Engineer: The target is a PEGA domain-containing protein from Bacteroidia: MKKLIFFFFAIISFTACGPHLYNTMSAGKDNASFIVVVTNGQSYADVSVIVDGESFPVEKVYKLKRIRKAHPISITPGKHDIKVVSGVNTLIEENIFIGLQETKKIVLQ

The starting binder is a nanobody, numbered sequentially along its chain: QVQLVESGGGLVQVGGSLRLSCVVSGSVPSLNLVGWYRQAPGKRREMVADIYSDGRTYYAGSVKGRFTISRDNAKKTSYLQMNNVKPEDTGVYYCRLLTKSSYWGQGTQVTVSS

Computed backbone of the complex, before any changes:
């Protein structure tokens, strides 16, 4: 069996400063939080974010500098189990806590 | 108990228009996010459009300029106006309500014929 090499990246979780995609002029009242997936390196295809077992496909993984094009995945605030997959490969798996209206930026390498 | 019911799906010709509705019943906080998603056969369910409680909208790149999401809070209803439809718009369309939990409707079929 051939050895498969996967990159797993620890993502520097910025304080929601990058994406004000839907919050810039909002009253910030929706009971929602957000996940955005971008890449700072290679291209990724067939990407999904799995949130507590629920799959959310990512139409396109934009480069970090084009994060404003990325549509955020909307989730409830609080604790979540997050898995980012590309095809059958798990790229990231973590348990997170996300605050109300906070955006977690996931940067793939 | 929250329930979402989509309607307005059906057969539409390429270049035509169709309006989908999502009616929310049950006790719903006034601050909520409504989204429309679609799933074509053999494909993953994808986001189409979101509308926030403040009326701001977001669209997938594949539908931007052709589809319009709106909401009527008095009727507890969201609409998806689909204009200039393409064959790739074929699929089951679901509405999603995000509040304390994520709720989904049963879906309505849209079929675009040439």
């Amino acid at each position: 069996m051939k050895k498969l090499i996967f990159f797993f990246f620890a993502i520097i979780s910025f304080t929601a400063c990058g994406p004000h995609l839907y919050n810039t002029m909002s009253a910030g009242k929706d009971n929602a939080s957000f996940i955005v997936v971008v890449t700072n390196g290679q291209s990724y295809a067939d990407v999904s974010v799995i949130v507590d077992g629920e799959s959310f496909p990512v139409e396109k993984v934009y480069k970090l500098k084009r994060i404003r094009k990325a549509h955020p995945i909307s989730i409830t605030p609080g604790k979540h189990d997050i898995k980012v997959v590309s095809g059958v490969n798990t790229l990231i798996e973590e348990n997170i806590f996300i605050g109300l209206q906070e955006t977690k930026k996931i940067v793939l390498q | 108990q929250v329930q979402l019911v989509e309607s307005g799906g059906g057969l539409v010709q390429v270049g035509g228009s169709l309006r989908l509705s999502c009616v929310v019943s049950g006790s719903v906080p006034s601050l909520n996010l409504v989204g429309w998603y679609r799933q074509a056969p053999g494909k993953r369910r994808e986001m189409v459009a979101d509308i926030y409680s403040d009326g701001r909208t977001y669209y997938a790149g594949s539908v931007k300029g052709r589809f319009t999401i709106s909401r009527d809070n008095a009727k507890k209803t969201s609409y998806l106006q689909m204009n200039n439809v393409k064959p790739e718009d074929t699929g089951v369309y679901y509405c999603r309500l995000l509040t304390k939990s994520s709720y989904w409707g049963q879906g309505t079929q849209v079929t675009v014929s040439s």

Where do they meet?

Analyst: All structures and binding effects here are computed, not measured. The binder's CDR1 and CDR2 loops meet target Lys29 and Asp30, with CDR2 also reaching His71. CDR3 lies against target Asn31, Ala32, Phe56 and Ser74 through Thr76. Framework residues add contacts, including salt bridges to target Asp46 and Glu54.

Engineer: True or false: p.Leu98Tyr makes the nanobody a weaker binder.

Analyst: True, it is predicted to become weaker. In CDR3, Leu98 rests against target Ala32, Ser74, Ile75 and Thr76. Tyrosine keeps only Ser74 and Ile75, suggesting that its ring fits this patch poorly. Leucine stays.

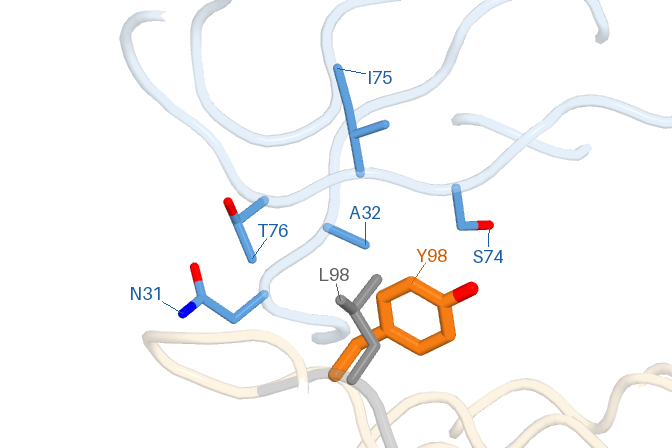
The p.Leu98Tyr mutation, old side chain gray and new orange, with target Ala32, Ser74, Ile75 and Thr76 in blue. In every panel, a dashed line is a polar contact in that particular model; a bond that most other predictions lack is treated as absent in the text.

Engineer: Is it true that p.Ser53Thr would leave binding unaffected?

Analyst: No, predicted binding rises. Either CDR2 residue hydrogen-bonds to target Asp30 through both backbone and side chain, so the contacts don't explain the gain. This variant becomes the working design.

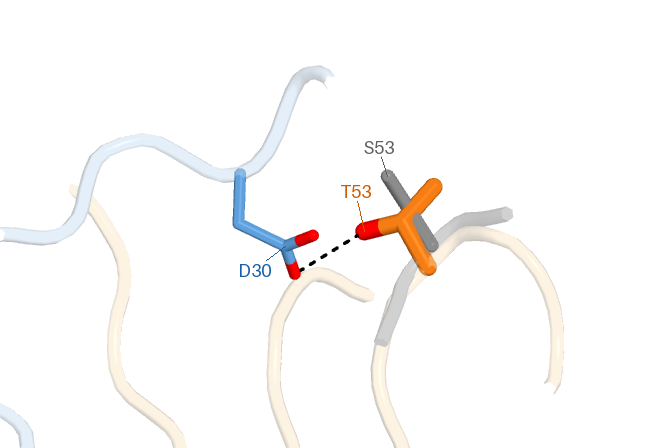
The p.Ser53Thr mutation beside target Asp30.

Engineer: Does p.Thr99Asn strengthen binding?

Analyst: Yes, modelled binding strengthens, and the mutation is kept. This CDR3 position makes the same backbone hydrogen bond to target Asn31 before and after, leaving the cause unclear.

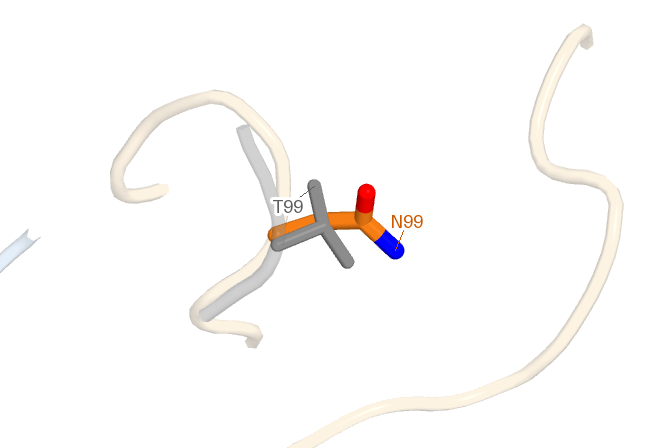
A close-up of p.Thr99Asn, with no target residue near enough to draw.

Engineer: Does p.Asn32Glu/p.Tyr58Asn weaken binding?

Analyst: Yes, it is predicted to, so neither is kept. In CDR1, residue 32 trades contact with target Asp30 for a hydrogen bond to Asn31's backbone. In CDR2, residue 58 keeps target His71 but loses Asn23. Either placing an acid near Asp30 or removing the aromatic ring could be responsible.

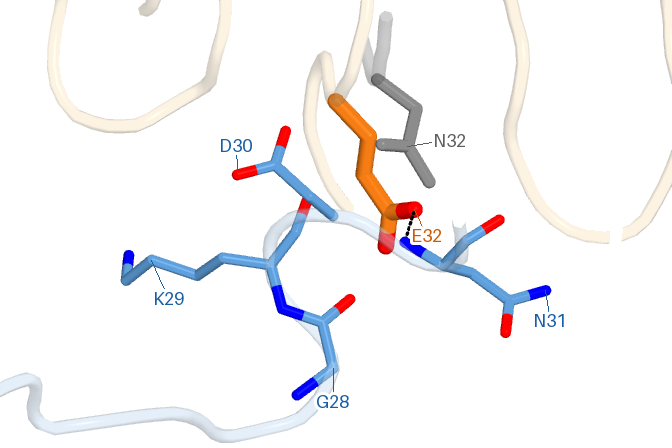
The p.Asn32Glu mutation with target Lys29, Asp30 and Asn31.

Engineer: If p.Asp50Thr/p.Thr53Asn were the only difference from the working design, would binding remain the same?

Analyst: No, it is expected to decrease sharply. Binder residue 50 loses its hydrogen bond to target His71, and residue 53 its side-chain bond to target Asp30. Binder Asp54 also ends up near Asp30, pairing like charges. The blame can't be divided, and both mutations are dropped.

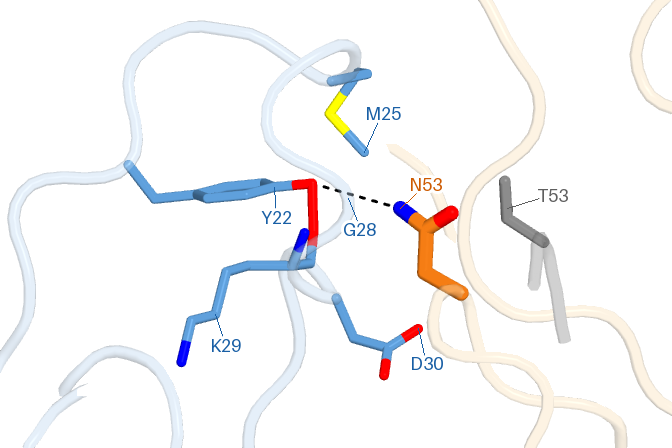
The p.Thr53Asn mutation near target Met25, Lys29 and Asp30.

Engineer: Does p.Lys100Arg hurt binding?

Analyst: No, predicted binding is essentially unchanged. Both positively charged side chains only graze target Asn31 and Thr76, so there seems little to gain or lose. Lysine stays.

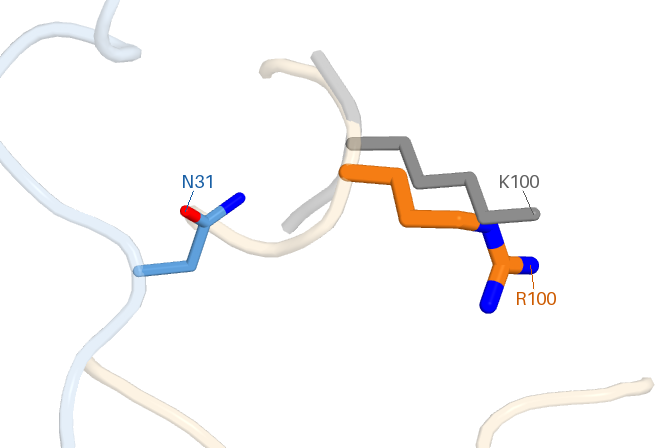
The p.Lys100Arg mutation beside target Asn31.

Engineer: True or false: p.Leu33Asp makes binding weaker.

Analyst: True, it is predicted to be far weaker, and leucine stays. In CDR1, Leu33's backbone hydrogen-bonds to target Asp30. The variant can't be placed reliably, so repulsion between the new aspartate and Asp30 is only a possibility.

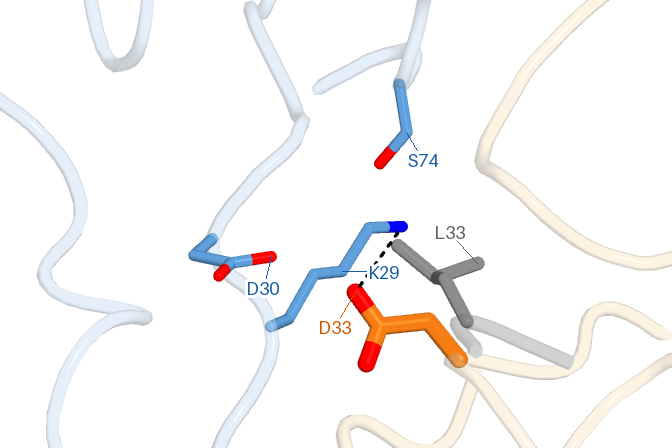
The p.Leu33Asp mutation with target Lys29, Asp30 and Ser74.

Engineer: Is it true that p.Thr53Gly would leave binding unaffected?

Analyst: Yes, essentially unaffected in the prediction. Glycine gives up contact with target Lys29 and the side-chain hydrogen bond to Asp30, but keeps the backbone bond. That side-chain bond therefore looks dispensable, though the working design retains threonine.

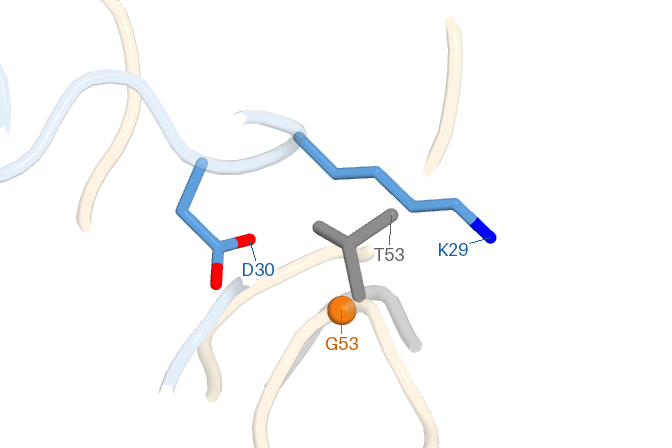
The p.Thr53Gly mutation beside target Lys29 and Asp30.

Engineer: Does p.Arg96Leu strengthen binding?

Analyst: No, modelled binding gets much weaker. In CDR3, Arg96 lies against target Phe56 and hydrogen-bonds to Ser74's backbone. Leucine, shorter and nonpolar, cannot make that bond and scarcely reaches the ring. Arginine stays.

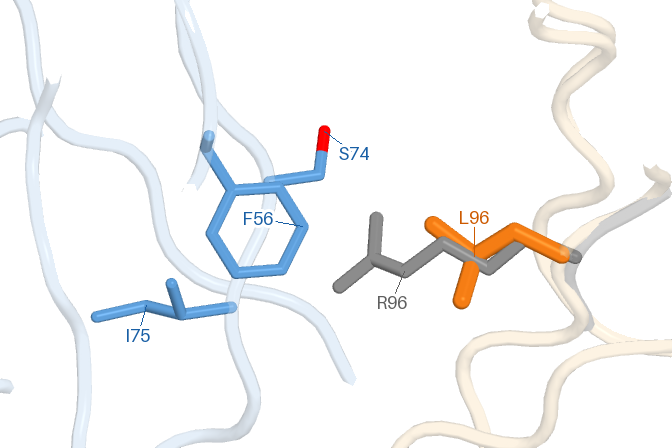
The p.Arg96Leu mutation with target Phe56, Ser74 and Ile75.

Engineer: Does p.Arg96Gln weaken binding?

Analyst: Yes, predicted binding falls steeply, and the variant is set aside. Glutamine can donate hydrogen bonds, yet it too loses target Ser74 and only brushes Phe56. Polarity alone apparently can't replace arginine's reach and flat, charged tip.

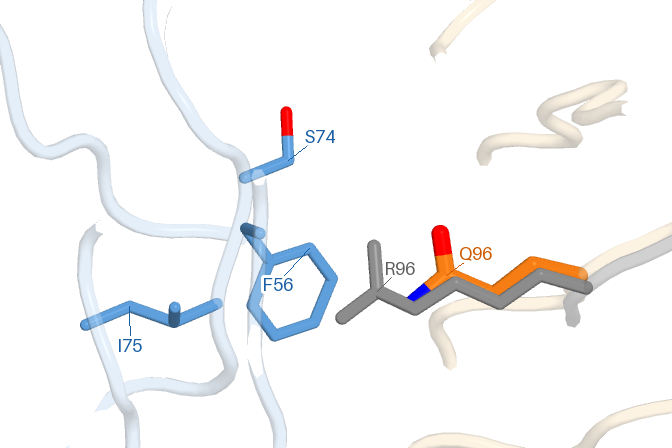
The p.Arg96Gln mutation with target Phe56, Ser74 and Ile75.

Engineer: If p.Lys100Arg/p.Ser101Gly were the only difference from the working design, would binding remain the same?

Analyst: Yes, it is expected to stay about the same. Both CDR3 positions remain at the fringe, near target Thr76, although binder Asn99 loses its backbone bond to target Asn31. Neither mutation carries forward.

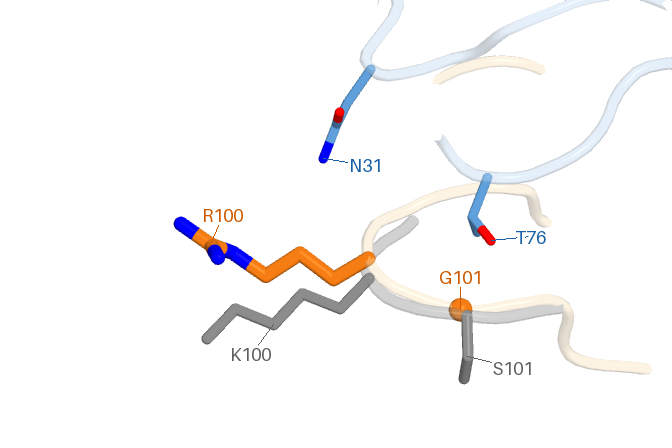
The p.Lys100Arg/p.Ser101Gly mutations near target Asn31 and Thr76.

Engineer: Does p.Pro29Ser/p.Leu98Val hurt binding?

Analyst: No, computed binding hardly moves. Binder residue 29 has no lasting target contact either way. Valine keeps target Ala32 while releasing Ser74, Ile75 and Thr76, hinting that Ala32 is the contact that matters here. The pair isn't adopted.

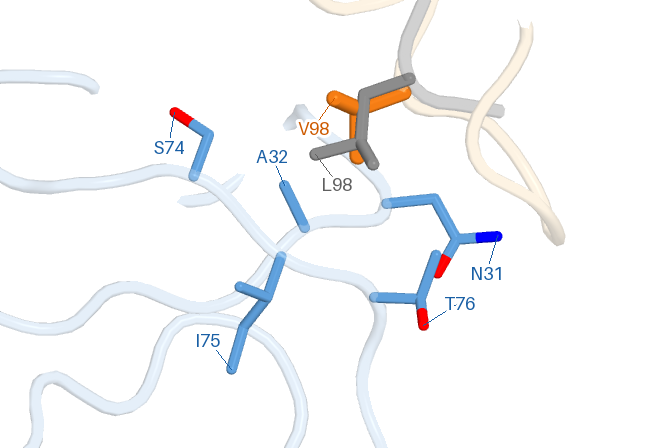
The p.Leu98Val mutation with target Ala32, Ser74, Ile75 and Thr76.

Engineer: True or false: p.Leu98Asn makes the nanobody a weaker binder.

Analyst: True, far weaker by prediction, so it is dropped. Asparagine gains a hydrogen bond to target Ile75's backbone but, like tyrosine, loses Ala32 and Thr76. A compact, nonpolar side chain seems better matched to that alanine's methyl group.

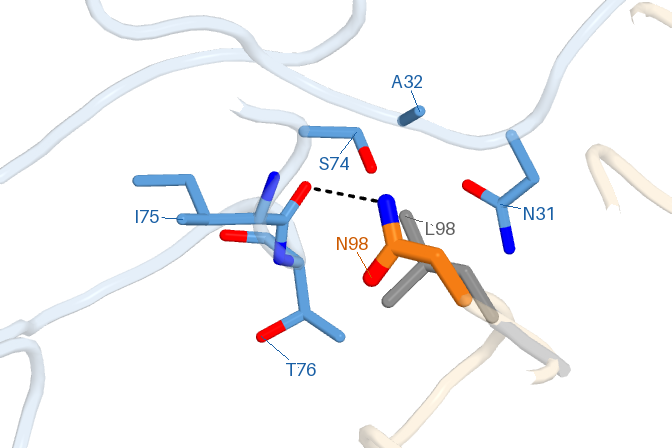
The p.Leu98Asn mutation with target Ala32, Ser74, Ile75 and Thr76.

Engineer: Is it true that p.Asn32Arg/p.Leu98Val would leave binding unaffected?

Analyst: No, predicted binding rises, and both join the working design. Binder residue 32 shifts from target Asp30 to Asn31, while Val98 keeps only target Ala32. Target Asn31 also gains hydrogen bonds with binder Asn99's side chain and Lys100's backbone, and binder Leu33 loses its Asp30 bond but meets target Phe34. Valine's earlier neutral pairing points toward arginine, but no variant isolates either.

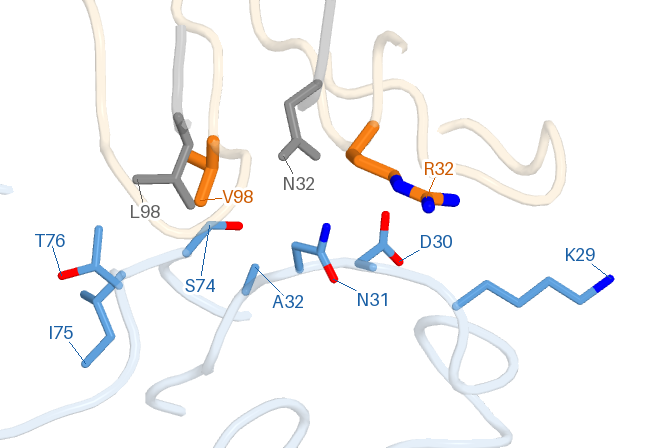
The p.Asn32Arg/p.Leu98Val mutations with target Asp30, Asn31, Ala32 and Ser74.

Engineer: Does p.Asn99Leu strengthen binding?

Analyst: No, modelled binding gets far weaker. Leucine's side chain cannot hydrogen-bond to target Asn31, and binder Lys100's backbone bond to that residue disappears too, suggesting the two bonds support each other. Asparagine stays.

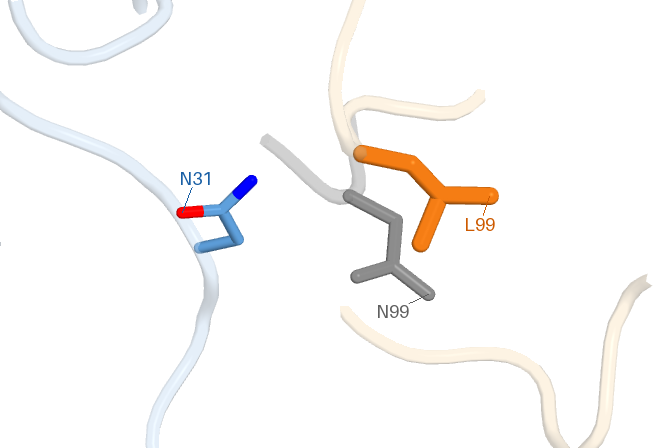
The p.Asn99Leu mutation beside target Asn31.

Engineer: Does p.Leu33Arg/p.Lys100Gln weaken binding?

Analyst: Yes, the predicted loss is large, and neither is kept. Binder Leu33 nestles against target Phe34 and Ser74, and Lys100 against target Asn31. The variant has no trustworthy placement. As with aspartate, a charge at 33 may be unwelcome, but glutamine could contribute.

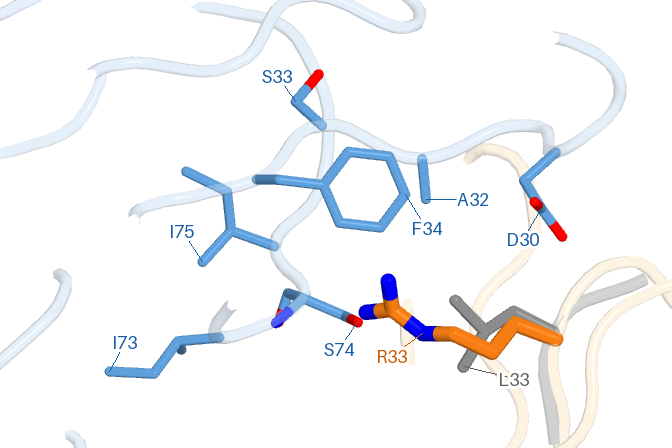
The p.Leu33Arg mutation, overlaid on the earlier design's pose, with target Asp30, Phe34 and Ser74.

Engineer: If p.Thr53Arg/p.Lys100Met were the only difference from the working design, would binding remain the same?

Analyst: No, it is expected to decrease greatly. Binder residue 53 loses both hydrogen bonds to target Asp30, and residue 100 leaves target Asn31 for Pro77 and the target's own Leu100. The nanobody appears to shift, and either mutation could be the cause. Both are discarded.

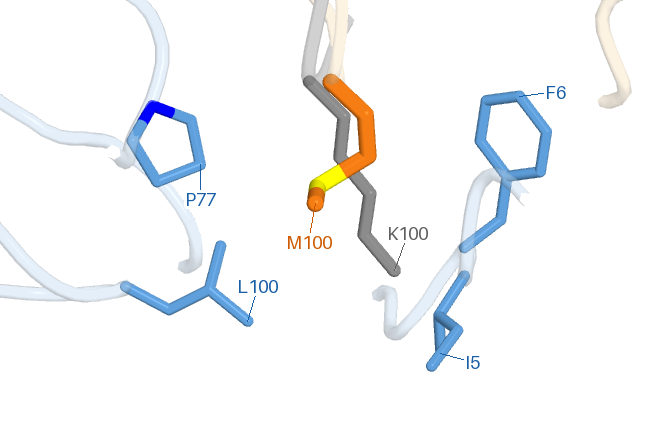
The p.Lys100Met mutation near target Pro77 and Leu100, with the old binder overlaid on the new pose.

Engineer: Does p.Asn99His hurt binding?

Analyst: Yes, it badly hurts predicted binding. Histidine is polar but loses the hydrogen bond to target Asn31, and binder Arg32 loses contact there too. The ring probably can't reproduce the geometry of asparagine, which stays.

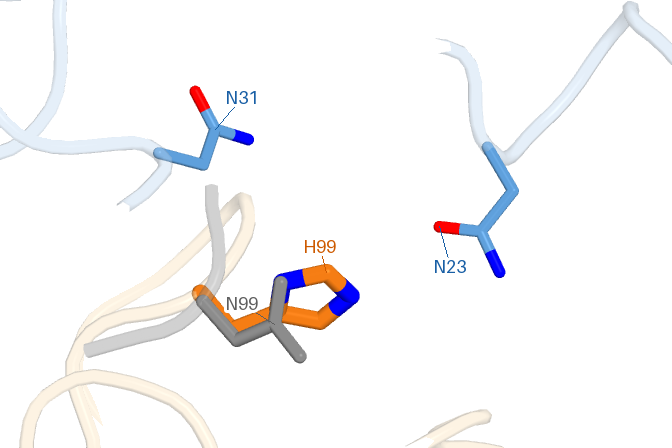
The p.Asn99His mutation near target Asn23 and Asn31, with the old binder overlaid on the new pose.

Engineer: True or false: p.Arg96Tyr makes binding weaker.

Analyst: True, it is predicted to be far weaker, so arginine stays. No dependable pose emerges to show what replaces the contacts with target Phe56 and Ser74. An aromatic ring seems no substitute either.

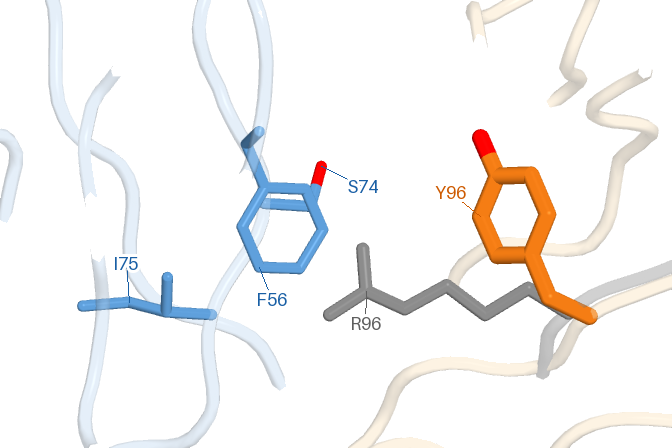
The p.Arg96Tyr mutation, overlaid on the earlier design's pose, with target Phe56, Ser74 and Ile75.

Engineer: Which design comes out best?

Analyst: The one carrying p.Asn32Arg/p.Ser53Thr/p.Leu98Val/p.Thr99Asn, which has a confidently modelled interface and is predicted to bind far better than the start: QVQLVESGGGLVQVGGSLRLSCVVSGSVPSLRLVGWYRQAPGKRREMVADIYTDGRTYYAGSVKGRFTISRDNAKKTSYLQMNNVKPEDTGVYYCRLVNKSSYWGQGTQVTVSS

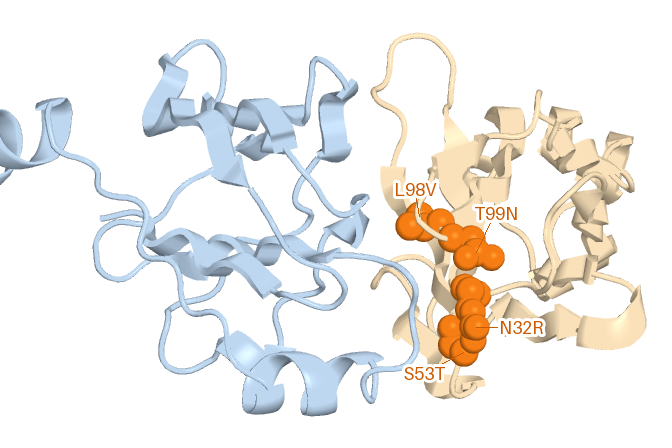
The final complex, target pale blue and binder pale orange, with side chains that differ from the start as orange spheres.

Engineer: What does this target want from a binder?

Analyst: In CDR3, the predictions favor arginine at 96 to span target Phe56 and Ser74, leucine or valine at 98 against target Ala32, and asparagine at 99 for target Asn31. In CDR1, they favor Leu33 against target Phe34, and Arg32, at least when paired with Val98. In CDR2, they favor keeping Asp50 by target His71 and a small residue at 53, threonine or glycine, whose backbone bonds to target Asp30. Framework Arg44 and Trp104 also hold target Asp46 and Glu54, though no variant tests them.

Mild mutations at binder 100 and 101 look neutral where tried. The predictions argue against replacing Arg96, putting tyrosine or asparagine at 98, putting leucine or histidine at 99, or introducing a charge at 33. Larger residues at 53 also look risky, though that evidence comes only from paired mutations.